# A minibinder against a Roseivirga DUF4142 protein

## The starting design

The starting design was a 68-residue minibinder that laid three strands against a mostly helical site on a DUF4142 domain-containing protein from an unclassified Roseivirga.

Target sequence: MTLVQAQSNKEAEADSVVFFYASLKMRGGLNVVSPIDSVSLPKKGIKQELFKLNASNRLRFVKFAQKELGDPTLSAKINNRTNILEANGDLRQLKSDLDKFLSQNKGNVYNLLNFIFTKPGGEKALKKETRYE

Starting binder: MRKRVFIIILVLVEDDGKEHHVPLPAEASGVTSREARRLVRAGRRLARAIARSGLVKEVDEQTMVLDD

Co-folded model of the target and the binder:
């Protein structure tokens, strides 16, 4: 006998803020990187949620880079397990990691300053709904 | 050892001149390593079939396998 006990309102409040950026080495050696962004994710299954975040953005990231660099043939070596996200719960640590990466790849990085991640909760949808007047 | 498999096939469709990203998620848990490999390969085949169909603009397939 199994009863479904839908008592889980408290689980929606068990979120953690994760900071992240995307990076990808394109064929030819150029690294493209995004700005640092953040997202609130459920603490349970955080690996699964980061996987979904990667899946929602990887293609968008490549296509944005192609458009920004004016090269529709620009590509990267990507397989079905390629993760473009570097994520950390500690913003200071993530900034340090990014600074190290930029220093190690000086001259071979292009910053995609205007790339906007698709995130759970839809900040794109929120921008549309905040119009007044 | 039991595995948990997550597959997302992201489909790019064009509608009214705008691009839309449609996720097609799948997951399985409690599977053997052999079953997990079989599921991963099946997901790749499906993604390739969707891409070759001519019905969508682009397909991006991603997987994750965790120990259960």
């Amino acid at each position: 006998m199994t009863l479904v006990q839908a008592q889980s309102n408290k689980e929606a409040e068990a979120d953690s803020v994760v900071f992240f950026y995307a990076s990808l080495k394109m064929r030819g050696g150029l690294n493209v990187v995004s700005p640092i962004d953040s997202v609130s994710l459920p603490k349970k299954g955080i690996k699964q949620e980061l996987f979904k975040l990667n899946a929602s953005n990887r293609l968008r990231f490549v296509k944005f880079a192609q458009k920004e660099l004016g090269d529709p043939t620009l590509s990267a070596k990507i397989n079905n397990r390629t993760n473009i996200l570097e994520a950390n719960g500690d913003l200071r640590q993530l900034k340090s990691d990014l600074d190290k990466f930029l220093s190690q790849n000086k001259g071979n990085v292009y910053n995609l300053l205007n790339f906007i991640f698709t995130k759970p909760g839809g900040e794109k949808a929120l921008k549309k709904e905040t119009r007044y007047e | 050892m039991r595995k948990r498999v997550f597959i997302i096939i992201l489909v790019l469709v064009e509608d009214d001149g705008k691009e839309h990203h449609v996720p097609l998620p799948a997951e399985a848990s409690g599977v053997t390593s052999r079953e997990a490999r079989r599921l991963v390969r099946a997901g790749r085949r499906l993604a390739r079939a969707i891409a070759r169909s001519g019905l969508v603009k682009e397909v991006d397939e991603q997987t994750m396998v965790l120990d259960d």

All structures here were modeled, so every effect on binding is a prediction rather than a measurement.

On the binder's first strand, Phe6, Ile8, Leu10 and Leu12 followed the target's helical surface from Gln48 to Lys63. His21, on the second strand, rested against target Arg60. On the third, Glu58 and Asp60 formed salt bridges with target Lys63 and Arg58, respectively, and Gln62 and Met64 met target Phe51. Binder Glu61 and Thr63 hydrogen-bonded to Asn80 in a target loop.

## The second strand and target Arg60

The first variant changed binder His21 to Phe, replacing the ring that touched target Arg60. Computed binding went up sharply, and this became the running best. Phe21 lay against target Leu59, Arg60 and Lys63. Elsewhere, binder Leu10 gained contact with target Ser56, and binder Glu61 stopped packing against target Asn80. The less polar ring probably suited the leucine and the long aliphatic stems of the two basic residues.

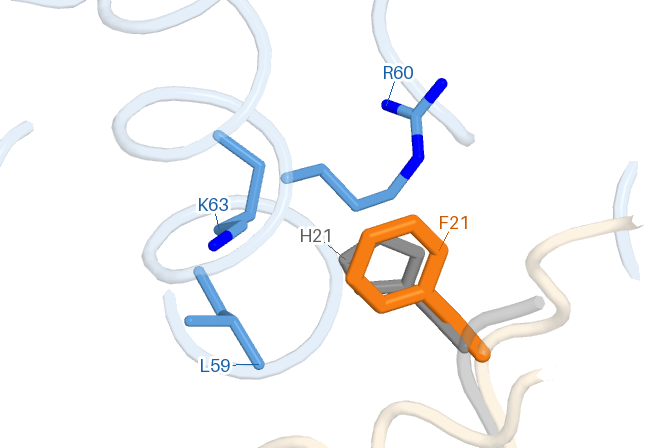
His21 to Phe beside target Leu59, Arg60 and Lys63, with the old binder laid onto the new pose (old side chain gray, new orange, target residues blue). The close-ups each come from a single predicted structure, whose polar contacts are dashed; the discussion ignores those that don't recur across predictions.

## Around target Phe51

Binder Gln62 touched target Phe51, Ala55 and Arg58, and hydrogen-bonded to Asn54 and the backbone of Ala55. With the swap of Gln62 to Arg, computed binding fell steeply. The complex could not be modeled reliably. Arginine may have been too long for those hydrogen bonds, and it would bring positive charge close to target Arg58.

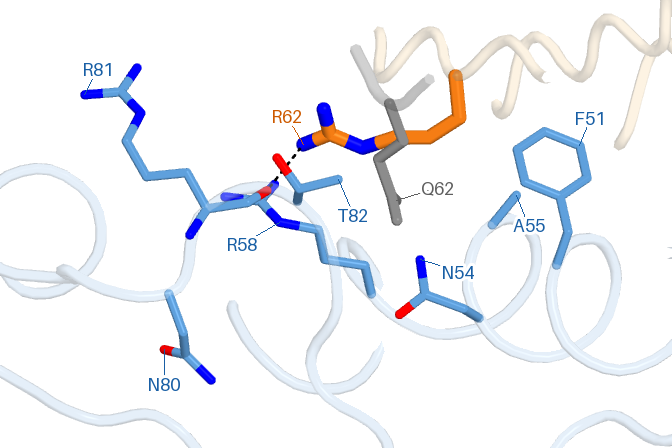
Gln62 to Arg, with target Phe51, Asn54, Ala55, Arg58 and Asn80.

The next variant took binder Phe6 to Asp, where the ring had leaned on target Gln48 and Phe51. Computed binding went far down, and no dependable pose emerged. A short, charged side chain was probably a poor substitute for ring-to-ring packing.

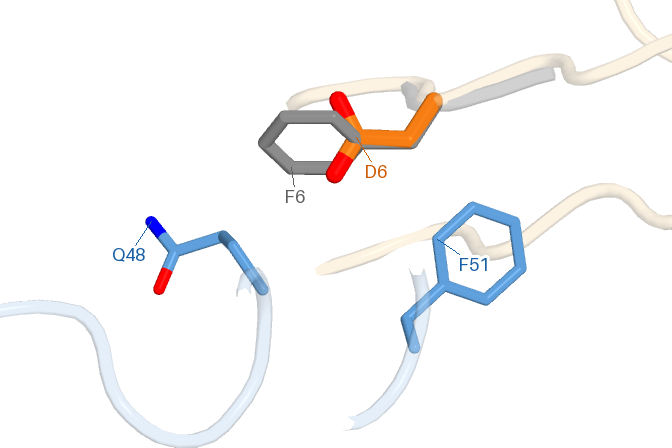
Phe6 to Asp, laid onto the earlier pose, near target Gln48 and Phe51.

Binder Met64 also touched target Phe51 in the running best. Changing Met64 to Ser brought a large drop in computed binding. The binder's placement became uncertain, plausibly because serine was too small and polar to cover the target's ring.

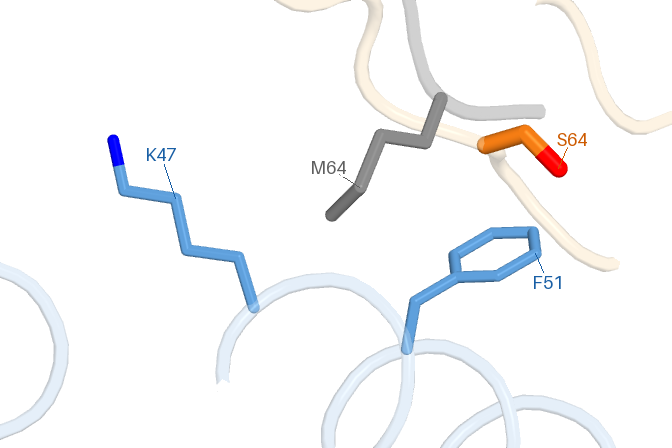
Met64 to Ser, laid onto the earlier pose, near target Lys47 and Phe51.

## Beside the target loop

The swap of binder Glu61 to Lys reversed the charge of a residue with a backbone hydrogen bond to target Arg58. Computed binding held about level, so the running best kept Glu61. Lys61 only grazed target Arg58 and Asn80. Binder Thr63 traded its hydrogen bonds with Asn80 for a different backbone one, binder Gln62 lost its bond to target Ala55, and binder Phe6 gained contact with target Lys52. The charge here seemed to matter little.

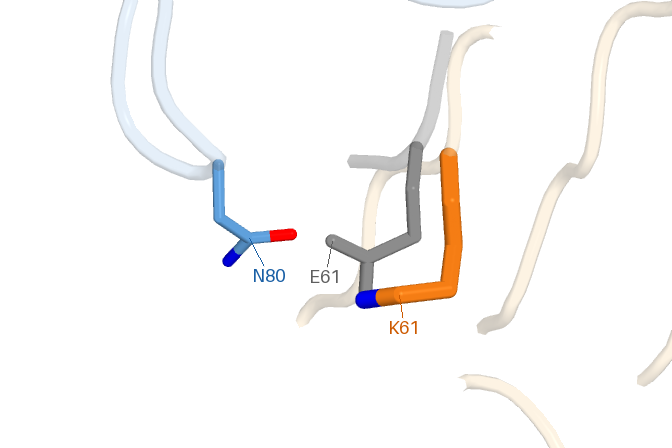
Glu61 to Lys, near target Asn80.

## From target Ser56 to Lys63

Binder Leu10 sat against target Ser56. When a variant changed Leu10 to Phe, computed binding went down heavily. Phe10 touched target Ala55 as well as Ser56, and binder Glu61 and Thr63 gained packing against target Asn80. These added contacts did not explain the loss, though the larger ring may have fitted awkwardly.

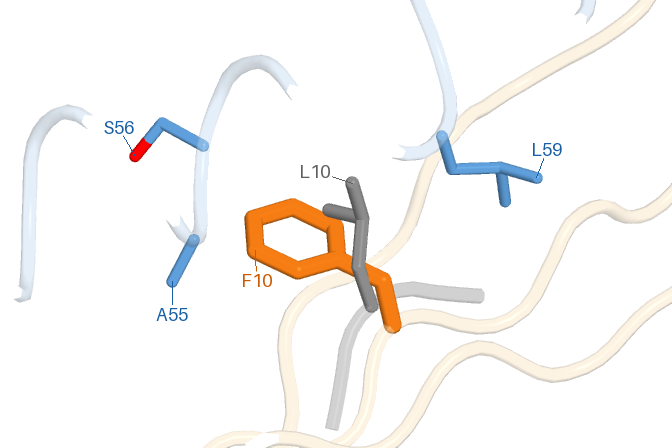
Leu10 to Phe, with target Ala55, Ser56 and Leu59.

Binder Phe21 to Val replaced the ring spanning target Leu59, Arg60 and Lys63. A steep fall in computed binding followed, with no trustworthy pose. Valine was hydrophobic too, but probably lacked the reach and flat surface to cover this patch.

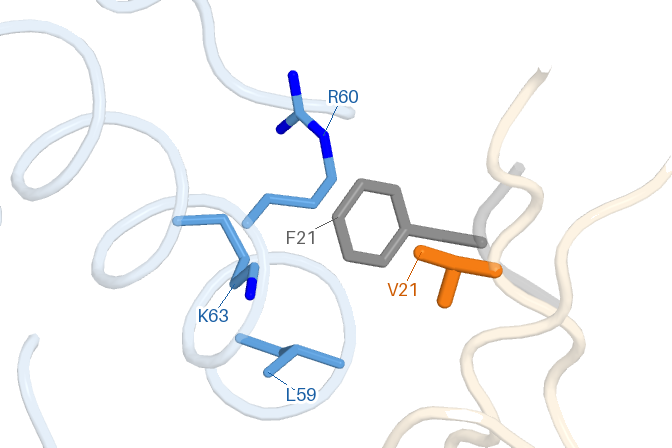
Phe21 to Val, facing target Leu59, Arg60 and Lys63.

Binder Leu12 to Gly removed a side chain that rested on target Lys63. Computed binding dropped a long way. Gly12 made no lasting contact, and binder Glu19 shifted its salt bridge from target Lys67 to Lys63. Binder Leu10 and Glu58 gained packing against target Leu59 and Lys63, respectively. These gains apparently could not replace the leucine, and glycine may also have loosened the strand.

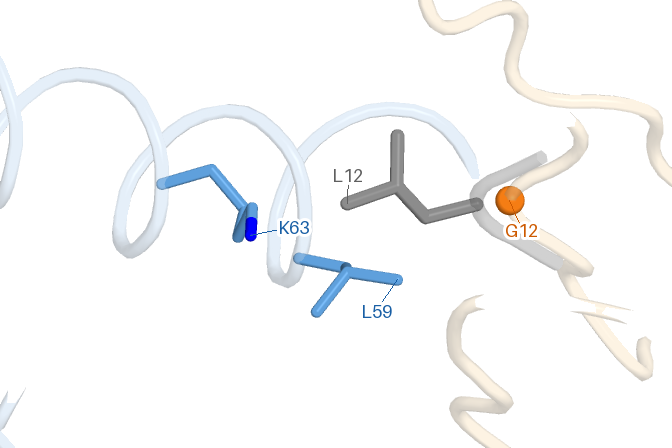
Leu12 to Gly, with target Leu59 and Lys63.

## Target Asn54 and Ala55

Binder Gln62 to Glu kept the shape of the residue that bonded to target Asn54 and Ala55, but exchanged its amide for a carboxylate. Computed binding went down sharply, and the pose was left in doubt. Although target Arg58 offered an opposite charge nearby, glutamate's side chain could not donate a hydrogen bond, which may have been the greater cost.

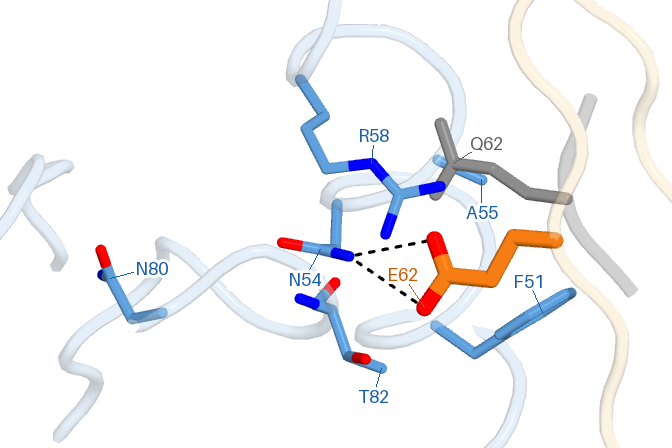
Gln62 to Glu, with target Phe51, Asn54, Ala55, Arg58 and Asn80.

Binder Ile8 touched target Phe51, Lys52 and Ala55. The variant with Ile8 to Thr showed a large decline in computed binding and could not be placed with confidence. Threonine kept the branched shape but was smaller and more polar, so it likely covered this nonpolar surface poorly.

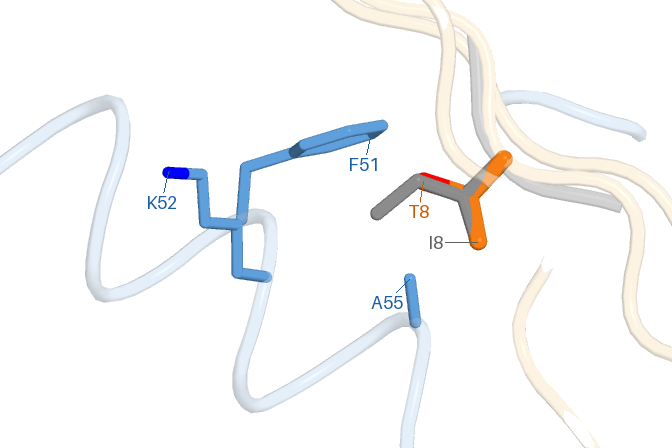
Ile8 to Thr, laid onto the earlier pose, near target Phe51, Lys52 and Ala55.

## The second strand and the basic patch

Binder Phe21 to Trp enlarged the ring lying on target Leu59, Arg60 and Lys63. Computed binding fell far below the running best, and the model gave no reliable arrangement. Taken with histidine and valine, this suggested a need for a nonpolar ring close to phenylalanine's size.

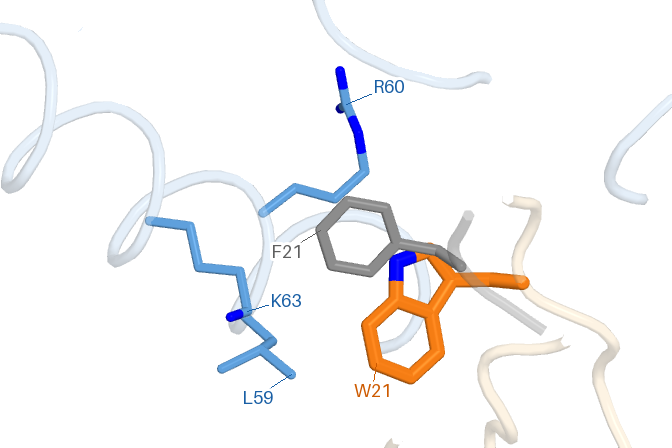
Phe21 to Trp, facing target Leu59, Arg60 and Lys63.

In the running best, binder Glu19 formed a salt bridge with target Lys67. Swapping Glu19 to Arg sent computed binding steeply down. No convincing pose remained, probably because an attraction had become a repulsion near target Lys63 and Lys67.

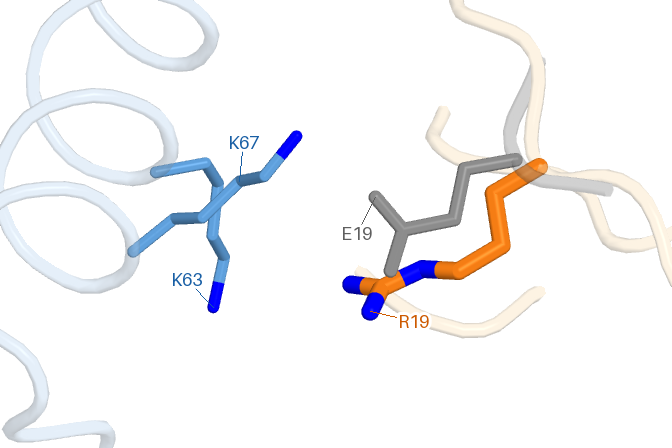
Glu19 to Arg, near target Lys63 and Lys67.

## The helix face around target Ala55

Binder Gln62 to Met put a nonpolar chain of similar length where the glutamine had touched target Phe51, Ala55 and Arg58 and made two hydrogen bonds. Computed binding went down by a wide margin, leaving the pose unresolved. Arginine, glutamate and methionine all lacked the neutral amide, suggesting that its precise hydrogen bonding mattered here.

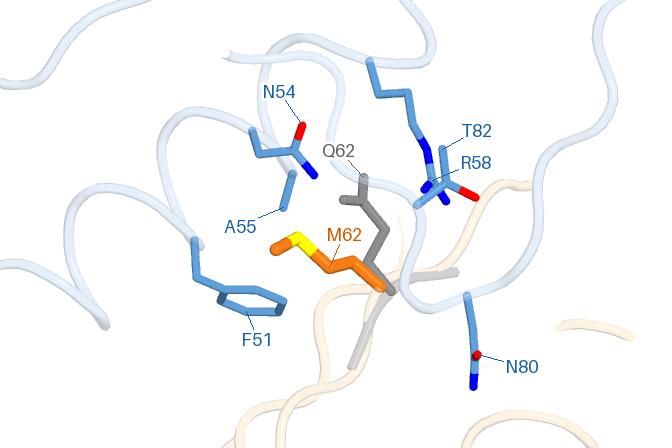
Gln62 to Met, laid onto the earlier pose, with target Phe51, Asn54, Ala55 and Arg58.

Another variant changed binder Leu10 to Pro, at the strand position touching target Ser56. The loss in computed binding was large, and the model offered no secure placement. Proline lacks a backbone NH and may have distorted the strand. Like phenylalanine, it also departed from leucine's shape.

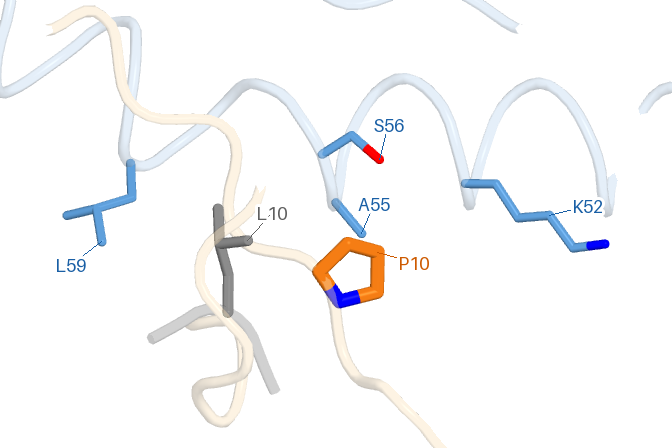
Leu10 to Pro, laid onto the earlier pose, with target Lys52, Ala55, Ser56 and Leu59.

Binder Ile8 to Phe put a ring in place of the side chain touching target Phe51, Lys52 and Ala55. Computed binding went up, and this variant became the running best. Phe8 kept the contacts with Phe51 and Ala55 and reached Ser56 instead of Lys52. The small alanine and serine probably left room for more nonpolar bulk, consistent with the loss seen for threonine.

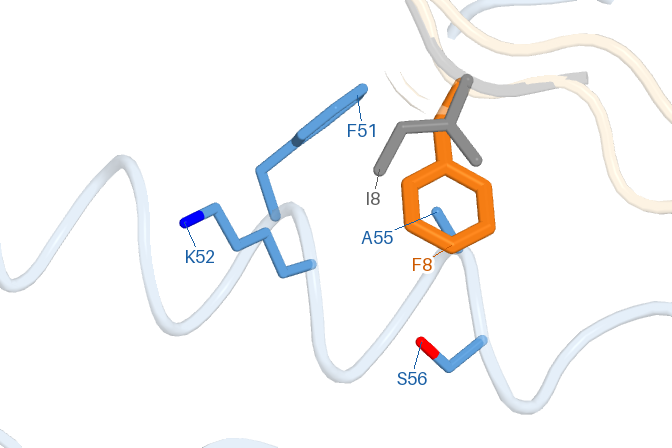
Ile8 to Phe, with target Phe51, Lys52, Ala55 and Ser56.

## The second strand at Lys18

Binder Lys18 had no persistent contact with the target. With Lys18 to Glu, computed binding was essentially unchanged, and the running best kept lysine. Glu18 also stayed clear of the target, which likely explained why its charge made little difference.

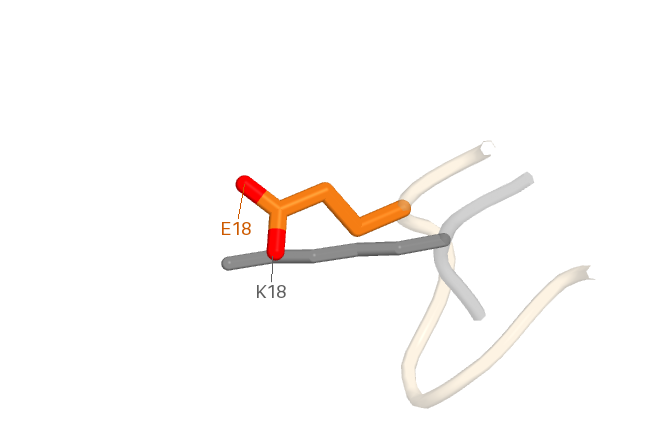
Lys18 to Glu, with no target residue close enough to be drawn.

## The final design

The best design overall carried two swaps, His21 to Phe and Ile8 to Phe. Its computed binding was far above the starting design's, and its interface was predicted with confidence.

Final binder: MRKRVFIFILVLVEDDGKEHFVPLPAEASGVTSREARRLVRAGRRLARAIARSGLVKEVDEQTMVLDD

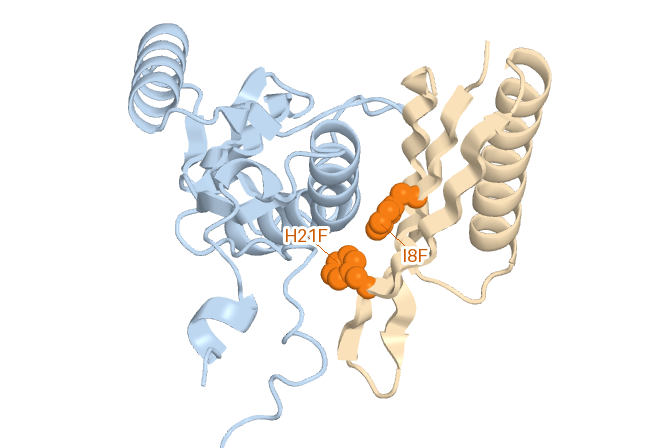
The whole final complex, with the target pale blue, the binder pale orange and the changed side chains, Phe8 and Phe21, as orange spheres.

## What this target wants

The predictions favored nonpolar cover around target Phe51 from binder Phe6, Phe8 and Met64, and disfavored smaller, polar replacements. Over target Leu59, Arg60 and Lys63, they favored phenylalanine at binder position 21, ahead of histidine, valine or tryptophan. Leucine was preferred to phenylalanine or proline at binder position 10, and to glycine at 12.

Among the polar contacts, the models favored glutamine at binder position 62, bonding to target Asn54 and Ala55, and glutamate over arginine at 19, facing target Lys67. Binder Glu58, Asp60 and Thr63 kept their salt bridges or hydrogen bonds in the final design but were never varied. Binder positions 18 and 61 tolerated charge reversal. The predicted risks were lost nonpolar cover, extra bulk at binder positions 10 and 21, proline or glycine in the first strand, replacing the amide at 62, and positive charge facing the target's lysines.